How can an antibody grip a surface that mixes charged side chains, greasy ones and exposed backbone? This site on the RhuM protein from Bacteroidales poses that problem. Arginines lie among tyrosines and methionines on strands flanked by helices and loops, so a binder must cover nonpolar surface while finding partners for the polar groups it buries.

The target sequence is: MKRGIIIIENKTVSVTGNEVWMTATEIAGLFHAGVPAVNAAIKAVRKSDVLNDYEVCRYMRLENGLHADVYALEIIIPIAFRLNTYCTHVFRRWWKTEKYGRKL

The starting antibody Fv is: VH: EVKLVESGGDLVKPGGSLKLSCAASGFTFSSYEMSWVRQTPDKRLEWVATIDQYEDSTYYPDSVKGRFTISRDNAKNTLYLQMSSLKSEDTAMYYCARGSYRDASIMAYWGQGTTVTVSS VL: DIELTQSPSSLTVTAGEKVTMSCKSSQSLLNSENGRLFVTWYQQKPGQPPKLLIYWASNRYSGVPDRFTGSGSGRDFTLTISSVQAEDLAVYYCQNTLGLPYTFGAGTKLELK

Predicted complex (target, then binder):
């Protein structure tokens, strides 16, 4: 239904909605980083990875009725490893625990 | 294969009402923004309505706002256009169009259309 | 509303000729945030619905032959067919996809001698 948004509150990481699709501005808010730093990280991840842009990037309508570029979790995760903030540290710990503790 | 099939076009008197349907198949209907676009007898194209994938937000040009209602039933893979207070200017071929996955603003697939004629 | 002016309204050419047609917008179709030009071109053959041809000014949609080239900047866009084939007989429309309302040009009709 609604696109998924990752939120960090009091060291807890949660996802609202369904499939994660976040704008650069929303990723900047998530990690408490500048939008320019997030945009640079997005560009670097897309350049240095074999990700299929078709699968991980969309230009879709947001809740405000305007279209915007949005990025999948496959882009957001590497950004958390490229930026150094308190929130990226919290996110990286959560992601490691999710990977190791998650039943497959 | 993506398939869009419009139906419900008819001859209607001015002031009348008509409901168009578009049956969708070959894709996950609930993942896509859907639109109606009409082609008037002079072959001009006019965007008529758009609805988001969530059955939530609808958009119209001033020419039809308040008279037309786009809706969708994601369980039935069907798009609708409820038209009321029809005018002779509404005479057109009405196409159902699907947005692109990569860019929702791009109408990547079109149906064959259904004809609406508004005449006394 | 963004107005799109297409010229010429019609063209008559022989097979194998190069064709260029114009779409001029009343406002820039550049999205400054992502650098993309939001003009879309459609081909409509007689008795058929419009078919997506070019998106983001210059990107050919899947299955579109290499002879079709879109280009332009800001407010001025062109569609070029490098060597016209018989099956290219159609009306070509440009569309604003930058913002609502999504407006179309009046079309350029391509005919063969």
């Amino acid at each position: 239904m609604k696109r998924g948004i990752i939120i960090i509150e009091n060291k807890t990481v949660s996802v609202t909605g369904n499939e994660v699709w976040m704008t650069a501005t929303e990723i900047a808010g998530l990690f408490h980083a500048g939008v320019p730093a997030v945009n640079a990280a997005i560009k670097a991840v897309r350049k240095s990875d074999v990700l299929n842009d078709y699968e991980v990037c969309r230009y879709m309508r947001l809740e405000n009725g305007l279209h915007a570029d949005v990025y999948a979790l496959e882009i957001i995760i590497p950004i958390a490893f490229r930026l150094n903030t308190y929130c990226t540290h919290v996110f990286r710990r959560w992601w490691k625990t999710e990977k190791y503790g998650r039943k497959l | 294969e993506v398939k869009l099939v419009e139906s419900g076009g008819d001859l209607v008197k001015p002031g009348g009402s008509l409901k168009l349907s578009c049956a969708a198949s070959g894709f996950t209907f609930s993942s896509y923004e859907m639109s109606w676009v009409r082609q008037t007898p002079d072959k001009r194209l006019e965007w008529v309505a758009t609805i988001d994938q969530y059955e939530d937000s609808t958009y119209y040009p001033d020419s039809v706002k308040g008279r037309f209602t786009i809706s969708r039933d994601n369980a039935k893979n069907t798009l609708y256009l409820q038209m009321s207070s029809l005018k002779s200017e509404d005479t057109a071929m009405y196409y159902c169009a699907r947005g692109s996955y990569r860019d929702a603003s791009i109408m990547a697939y079109w149906g064959q259309g259904t004809t609406v004629t508004v005449s006394s | 509303d963004i107005e799109l002016t297409q010229s010429p309204s019609s063209l008559t050419v022989t097979a194998g000729e190069k064709v260029t047609m114009s779409c001029k917008s009343s406002q820039s179709l550049l999205n400054s945030e992502n650098g993309r030009l939001f003009v879309t071109w459609y081909q409509q053959k007689p008795g058929q619905p419009p078919k997506l041809l070019i998106y983001w000014a210059s990107n050919r949609y899947s299955g579109v032959p290499d002879r079709f080239t879109g280009s332009g900047s800001g407010r001025d866009f062109t569609l070029t067919i490098s060597s016209v084939q018989a099956e290219d007989l159609a009306v070509y429309y440009c569309q604003n996809t930058l913002g609502l309302p999504y407006t179309f040009g009046a079309g350029t009709k391509l005919e063969l001698k």

All structures and all shifts in binding described here come from computation, with none measured in an experiment. HC and LC mark the antibody's heavy and light chains, and numbering runs sequentially along each chain. Each step is compared with the parent sequence, the best design up to that point.

## Step 1: HC Y59F

HC Tyr59, in CDR-H2, rests against target Arg61. What happens when Y59F removes its hydroxyl?

Result: Predicted binding is improved, and the variant becomes the parent sequence. The phenylalanine keeps the contact with target Arg61 and also meets Gly65. The ring probably does the useful work here, and may settle more closely without a polar tip.

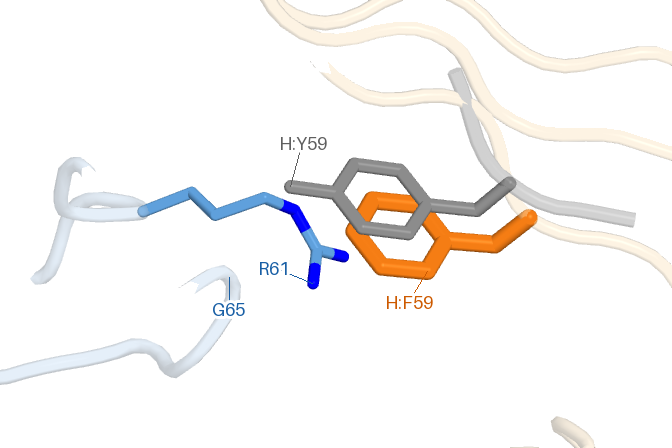
HC Y59F beside target Arg61 and Gly65, with the old side chain gray, the new one orange and target residues blue. These views use one predicted model apiece and draw its polar contacts as dashes; the text counts only contacts that most of the models share.

## Step 2: HC Y101H and R102K, LC N31D

In CDR-H3, HC Tyr101 lies against target Arg58 and hydrogen-bonds to it through its backbone. HC Arg102 touches target Tyr54 and Cys57 and pairs backbones with Tyr59, a target residue that LC Asn31 grazes. Can histidine, lysine and aspartate, respectively, stand in?

Result: The variant is a far poorer predicted binder and is dropped. It has no reliable modelled placement, so the loss cannot be traced to any one substitution.

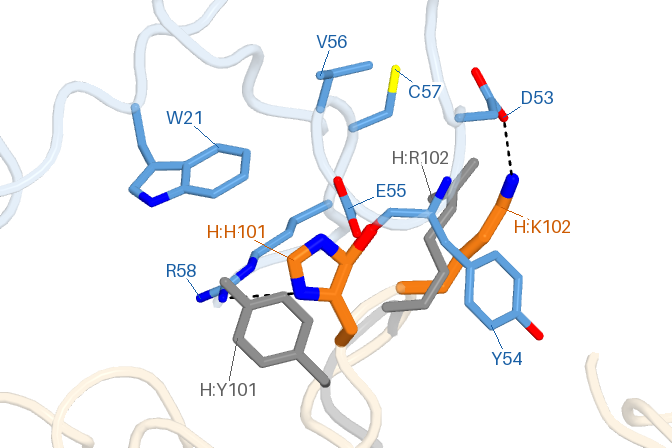
HC Y101H and R102K near target Tyr54, Cys57 and Arg58.

## Step 3: HC Q53I, Y54W and A104S

In CDR-H2, HC Gln53 brushes target Met60 and Arg61, while HC Tyr54 covers target Met1 and Lys2. HC Ala104, in CDR-H3, pairs backbones with target Tyr59. What do a branched side chain, a larger ring and an added hydroxyl bring?

Result: Together they are predicted to strengthen binding, and all three are carried forward. HC Trp54 spreads over target Met1, Lys2, Arg3, Leu62 and Glu63 and hydrogen-bonds to the Arg61 backbone. HC Ser104 keeps the backbone pairing and adds a hydrogen bond to target His67, while HC Ile53 only skims target Met1. The tryptophan and serine are plausible contributors, though neither is tested alone here.

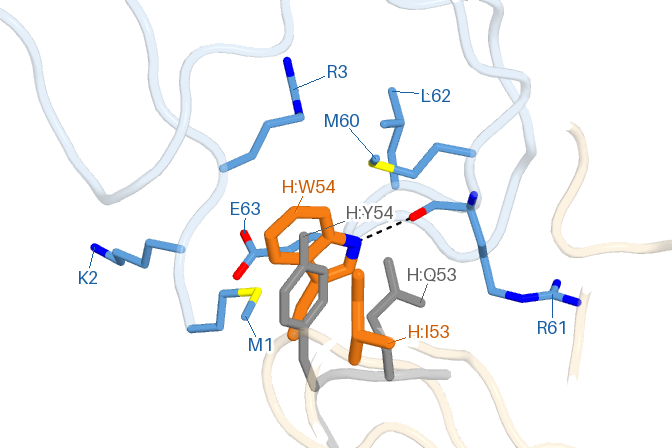
HC Y54W and Q53I among target Met1 to Arg3 and Met60 to Glu63.

## Step 4: HC W54F

HC Trp54 now bridges the target's N-terminus and its Leu62 loop. Would the smaller ring of phenylalanine serve?

Result: Predicted binding is greatly reduced, so tryptophan stays. No dependable complex emerges. Phenylalanine offers less surface and no polar group, and since tyrosine supported a modelled complex earlier, size alone may not explain the loss.

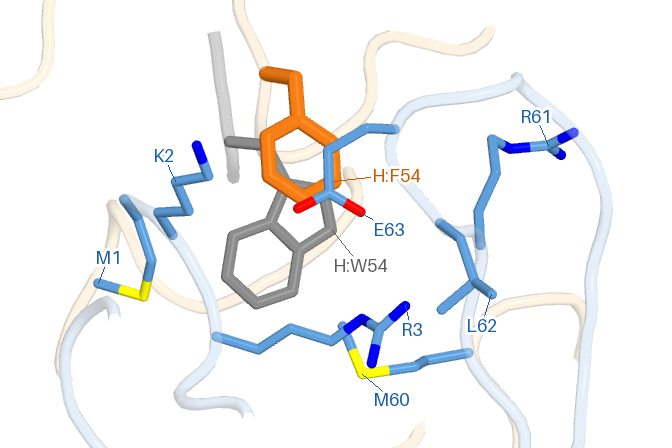
HC W54F with target Met1, Lys2, Arg3, Arg61 and Leu62.

## Step 5: HC I53F, E55D and R102Y

HC Ile53 and Glu55 hardly reach target Met1. HC Arg102 touches target Tyr54 and Cys57 but sits near the like charge of target Arg46. How do two new rings and a shorter acid fare?

Result: This combination is predicted to weaken binding sharply and is set aside. HC Phe53 gains contact with target Met60, but HC Asp55 lies near target Glu63, and HC Tyr102 loses target Cys57. Repulsion between the acids and the lost packing may outweigh the gains.

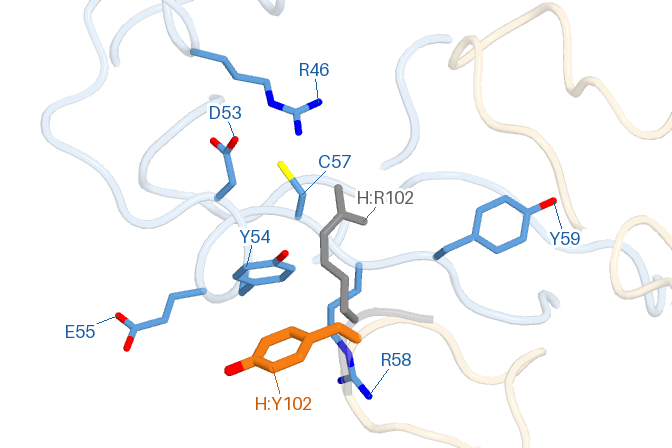
HC R102Y near target Arg46, Tyr54, Cys57 and Tyr59.

## Step 6: HC Y101F

The ring of HC Tyr101 leans on target Tyr54 and Arg58. Does its hydroxyl matter?

Result: Predicted binding is essentially unchanged, and the parent sequence keeps tyrosine. Phenylalanine retains those contacts and adds target Trp21 and Glu55. Meanwhile HC Arg102 loses target Cys57, and LC Asn34 loses a hydrogen bond to target Asp69. The hydroxyl appears dispensable, with gains and losses perhaps cancelling.

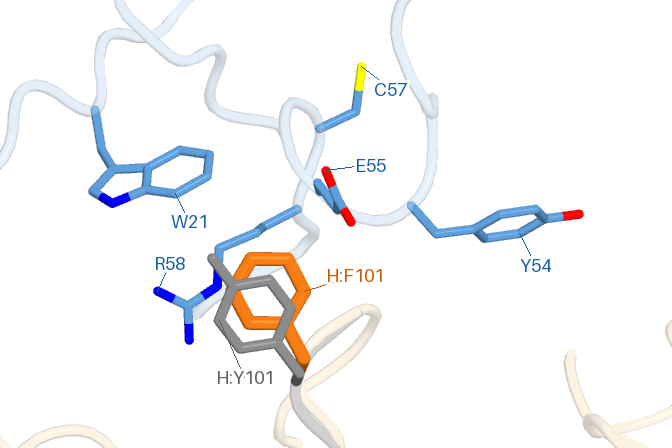
HC Y101F with target Trp21, Tyr54, Glu55 and Arg58.

## Step 7: HC W54D, LC L100Y

The patch under HC Trp54 includes positively charged target Lys2 and Arg3, and LC Leu100 in CDR-L3 just reaches target Arg61. What if they become aspartate and tyrosine?

Result: The pair makes a much poorer predicted binder and is discarded. HC Asp54 forms no salt bridge and merely grazes target Met1. LC Tyr100 hydrogen-bonds to target Arg61, but LC Tyr102 stops doing so. The likeliest cost is the broad packing that a short acid cannot supply.

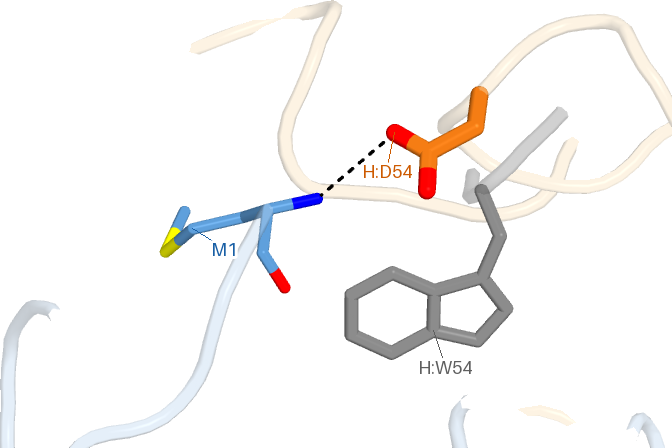
HC W54D near target Met1, with the old binder laid onto the new pose.

## Step 8: HC I53V and E55Y

HC Ile53 and Glu55 still make only glancing contact with target Met1. What follows from trimming the first to valine and making the second tyrosine?

Result: Predicted binding is greatly improved, and both substitutions enter the parent sequence. HC Val53 sits against target Met60, while HC Tyr55 lies across target Lys2, Leu62 and Glu63 and hydrogen-bonds to Arg3. HC Trp54 gains target Trp21 but gives up Glu63 and its bond to the Arg61 backbone, so that bond seems inessential. Filling out this patch while removing an acid near target Glu63 probably helps, although the two substitutions cannot be credited separately.

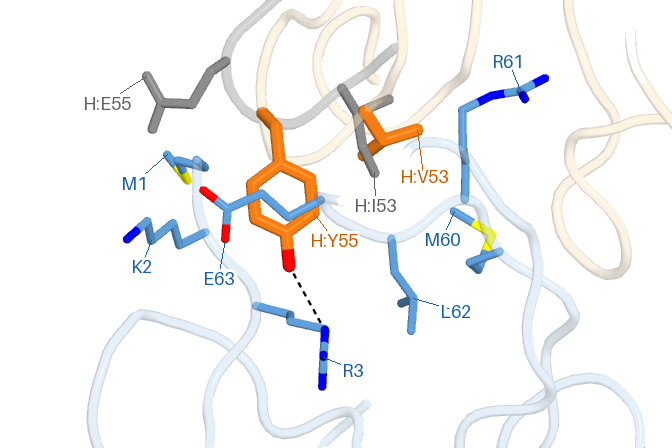
HC E55Y and I53V with target Lys2, Arg3, Met60, Leu62 and Glu63.

## Step 9: HC S31K, W54Q and R102V

HC Ser31, in CDR-H1, skims target Arg58. HC Trp54 covers the target's N-terminus, Trp21, Met60 and Leu62, and HC Arg102 both touches target Cys57 and hydrogen-bonds to its backbone. How do lysine, glutamine and valine compare?

Result: Predicted binding is reduced, and none is kept. HC Gln54 bonds to the backbones of target Arg3 and Arg61 but loses Trp21 and Leu62. HC Val102 lets go of target Cys57, and HC Lys31 makes only faint contacts. The new hydrogen bonds apparently fail to repay what is lost.

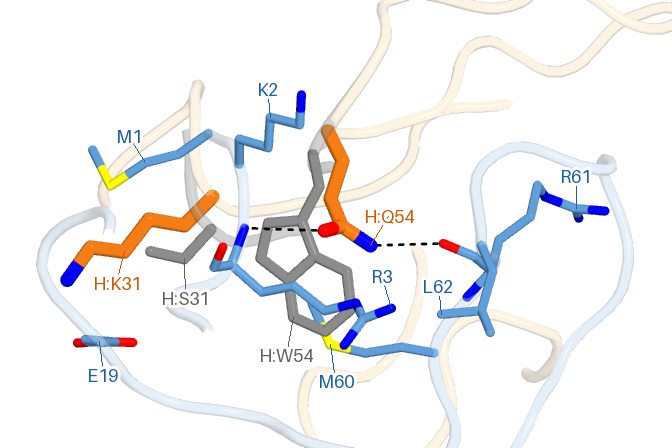
HC W54Q and S31K with target Arg3, Glu19, Met60 and Arg61.

## Step 10: HC S104L

HC Ser104 pairs backbones with target Tyr59, touches Met60 and hydrogen-bonds to His67. Would leucine suit a place next to methionine?

Result: The substitution is predicted to weaken binding severely, and serine remains. The complex cannot be modelled with confidence. Because alanine and serine both fit, leucine is probably too bulky where the backbones approach so closely.

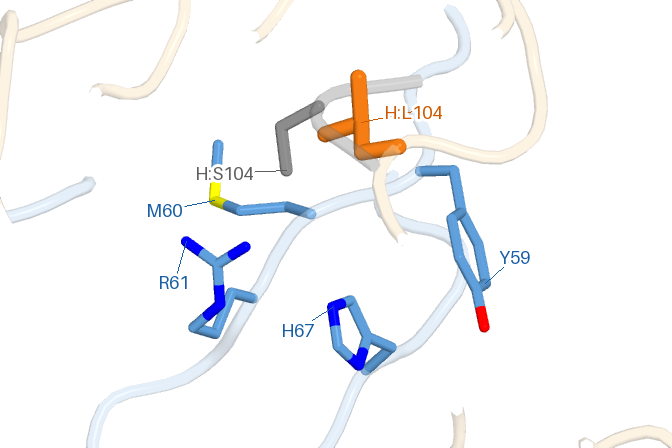
HC S104L beside target Tyr59, Met60, Arg61 and His67.

## Step 11: HC D52G and R102P, LC R36Y

HC Asp52 lies against target Arg61, HC Arg102 against target Tyr54 and Cys57, and LC Arg36 in CDR-L1 forms a salt bridge with target Asp69. What is the effect of replacing all three charges with neutral residues?

Result: Predicted binding falls steeply, leaving the parent sequence in place. HC Gly52 and LC Tyr36 make no stable target contact, and HC Pro102 keeps only the backbone bond to target Tyr59. Any of these losses could contribute.

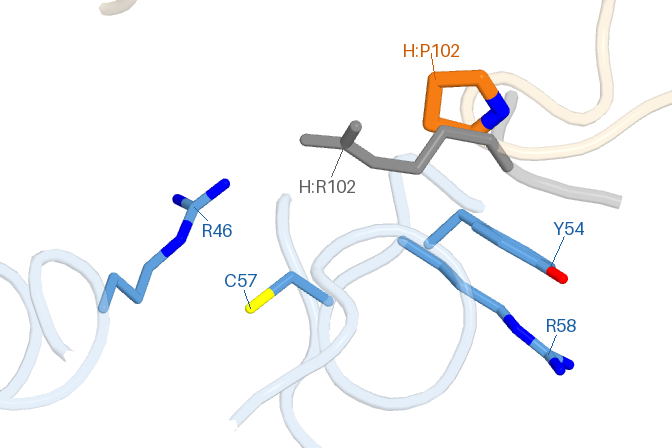
HC R102P near target Arg46, Tyr54, Cys57 and Arg58.

## Step 12: HC E33Q

HC Glu33, in CDR-H1, forms a salt bridge with target Arg61. Can a neutral amide of similar shape do the same job?

Result: This is a poorer predicted binder, so glutamate is retained. Glutamine still hydrogen-bonds to target Arg61, which suggests that the negative charge itself adds to the interaction.

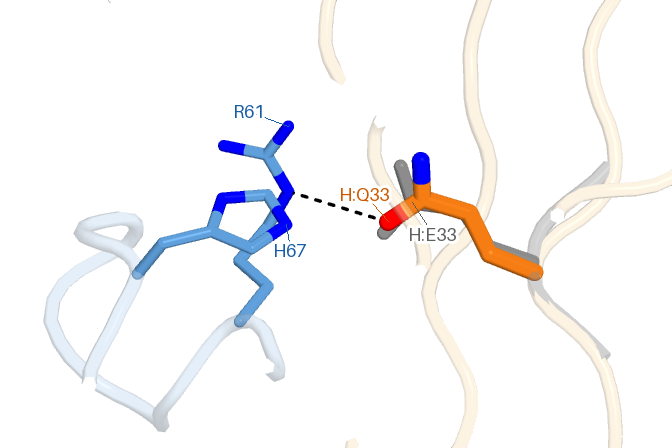
HC E33Q with target Arg61 and His67.

## Step 13: HC D103E

HC Asp103, in CDR-H3, rests on target Tyr59. What changes if the acid grows by one methylene?

Result: Predicted binding is much reduced, and aspartate stays. There is no trustworthy placement, so contacts cannot explain why. One possibility is that the longer side chain disturbs the loop between two residues that pair with the target backbone.

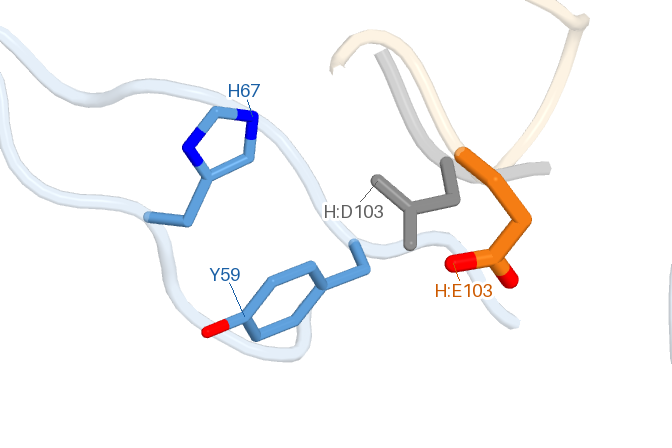
HC D103E near target Tyr59 and His67, with the variant laid onto the earlier design's pose.

## Step 14: HC E33Y

An aromatic ring can stack against an arginine. Could tyrosine replace the salt bridge between HC Glu33 and target Arg61?

Result: The variant is a far poorer predicted binder and is not adopted. No convincing bound arrangement is found. Tyrosine removes the charge, as glutamine does, and its extra bulk may account for the larger penalty.

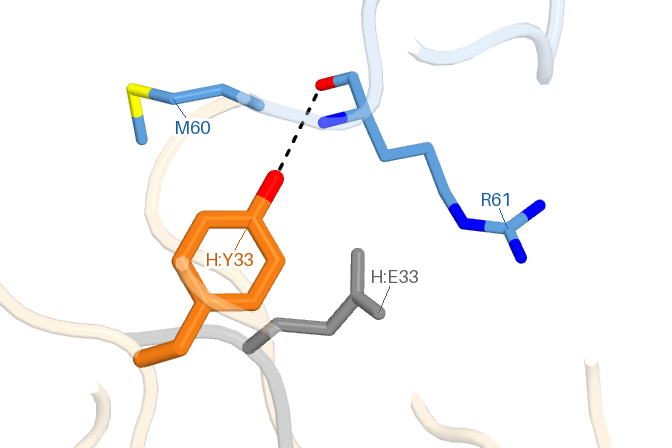
HC E33Y beside target Met60 and Arg61.

## Step 15: HC S105M, LC F38R

HC Ser105, in CDR-H3, touches target His67 and bonds to it through its backbone, while LC Phe38, in CDR-L1, leans on target Tyr59. How do the long, flexible methionine and arginine perform?

Result: They are predicted to weaken binding and are left behind. Both touch target Tyr59, and methionine still meets His67, but the hydrogen bonds from HC positions 104 and 105 to that histidine disappear. This loss, or exchanging a ring for a charge, may be responsible.

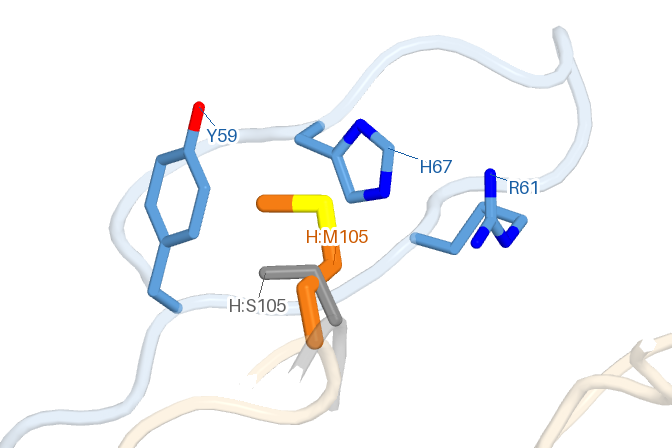
HC S105M with target Tyr59, Arg61 and His67.

## Step 16: HC S104P

HC Ser104 hydrogen-bonds to target His67 and to the backbone of target Tyr59. What does a rigid proline do here?

Result: Predicted binding drops heavily, and serine is kept. The variant has no reliable modelled position. Proline lacks a backbone NH and restricts the loop's shape, either of which could disrupt pairing with the target strand.

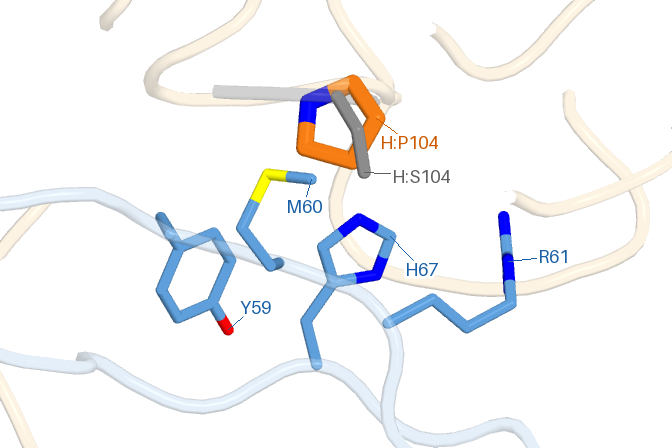
HC S104P near target Tyr59, Met60 and His67, with the variant laid onto the earlier design's pose.

## What the predictions favor

The best design is the parent sequence from step 8: VH: EVKLVESGGDLVKPGGSLKLSCAASGFTFSSYEMSWVRQTPDKRLEWVATIDVWYDSTFYPDSVKGRFTISRDNAKNTLYLQMSSLKSEDTAMYYCARGSYRDSSIMAYWGQGTTVTVSS VL: DIELTQSPSSLTVTAGEKVTMSCKSSQSLLNSENGRLFVTWYQQKPGQPPKLLIYWASNRYSGVPDRFTGSGSGRDFTLTISSVQAEDLAVYYCQNTLGLPYTFGAGTKLELK

It carries HC Q53V, Y54W, E55Y, Y59F and A104S. Its interface is confidently modelled, and it is a far better predicted binder than the starting antibody.

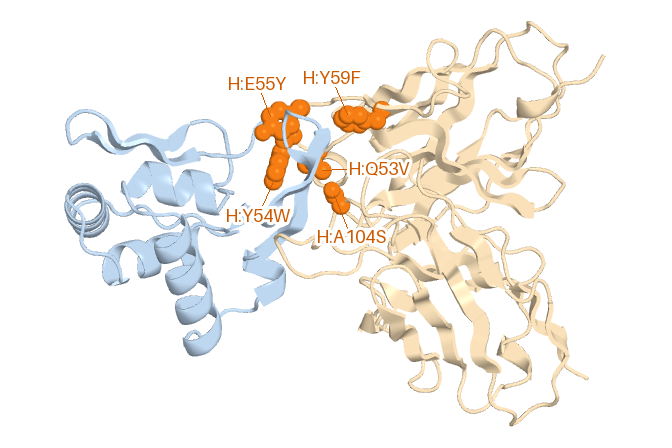
The whole final complex, with the target pale blue, the binder pale orange and side chains that differ from the start as orange spheres.

The predictions favor broad aromatic coverage of the target's N-terminus and Leu62 loop, supplied by HC Trp54 and Tyr55. Alongside them, compact HC Val53 meets target Met60, and HC Phe59 lies against target Arg61 and Gly65.

Along the target strand, they favor a CDR-H3 that pairs backbones with target Tyr59. That means tyrosine or phenylalanine at HC 101, the short acid Asp103 and small Ser104. HC Arg102 and Ser105 are worth keeping too, though they are replaced only in combinations. HC Glu33 should keep its charge against target Arg61, and on less direct evidence, LC Arg36 should face target Asp69 and LC Phe38 target Tyr59.

The changes to avoid are smaller replacements for HC Trp54, neutral residues at HC 33, a longer acid at HC 103, and bulk or proline at HC 104.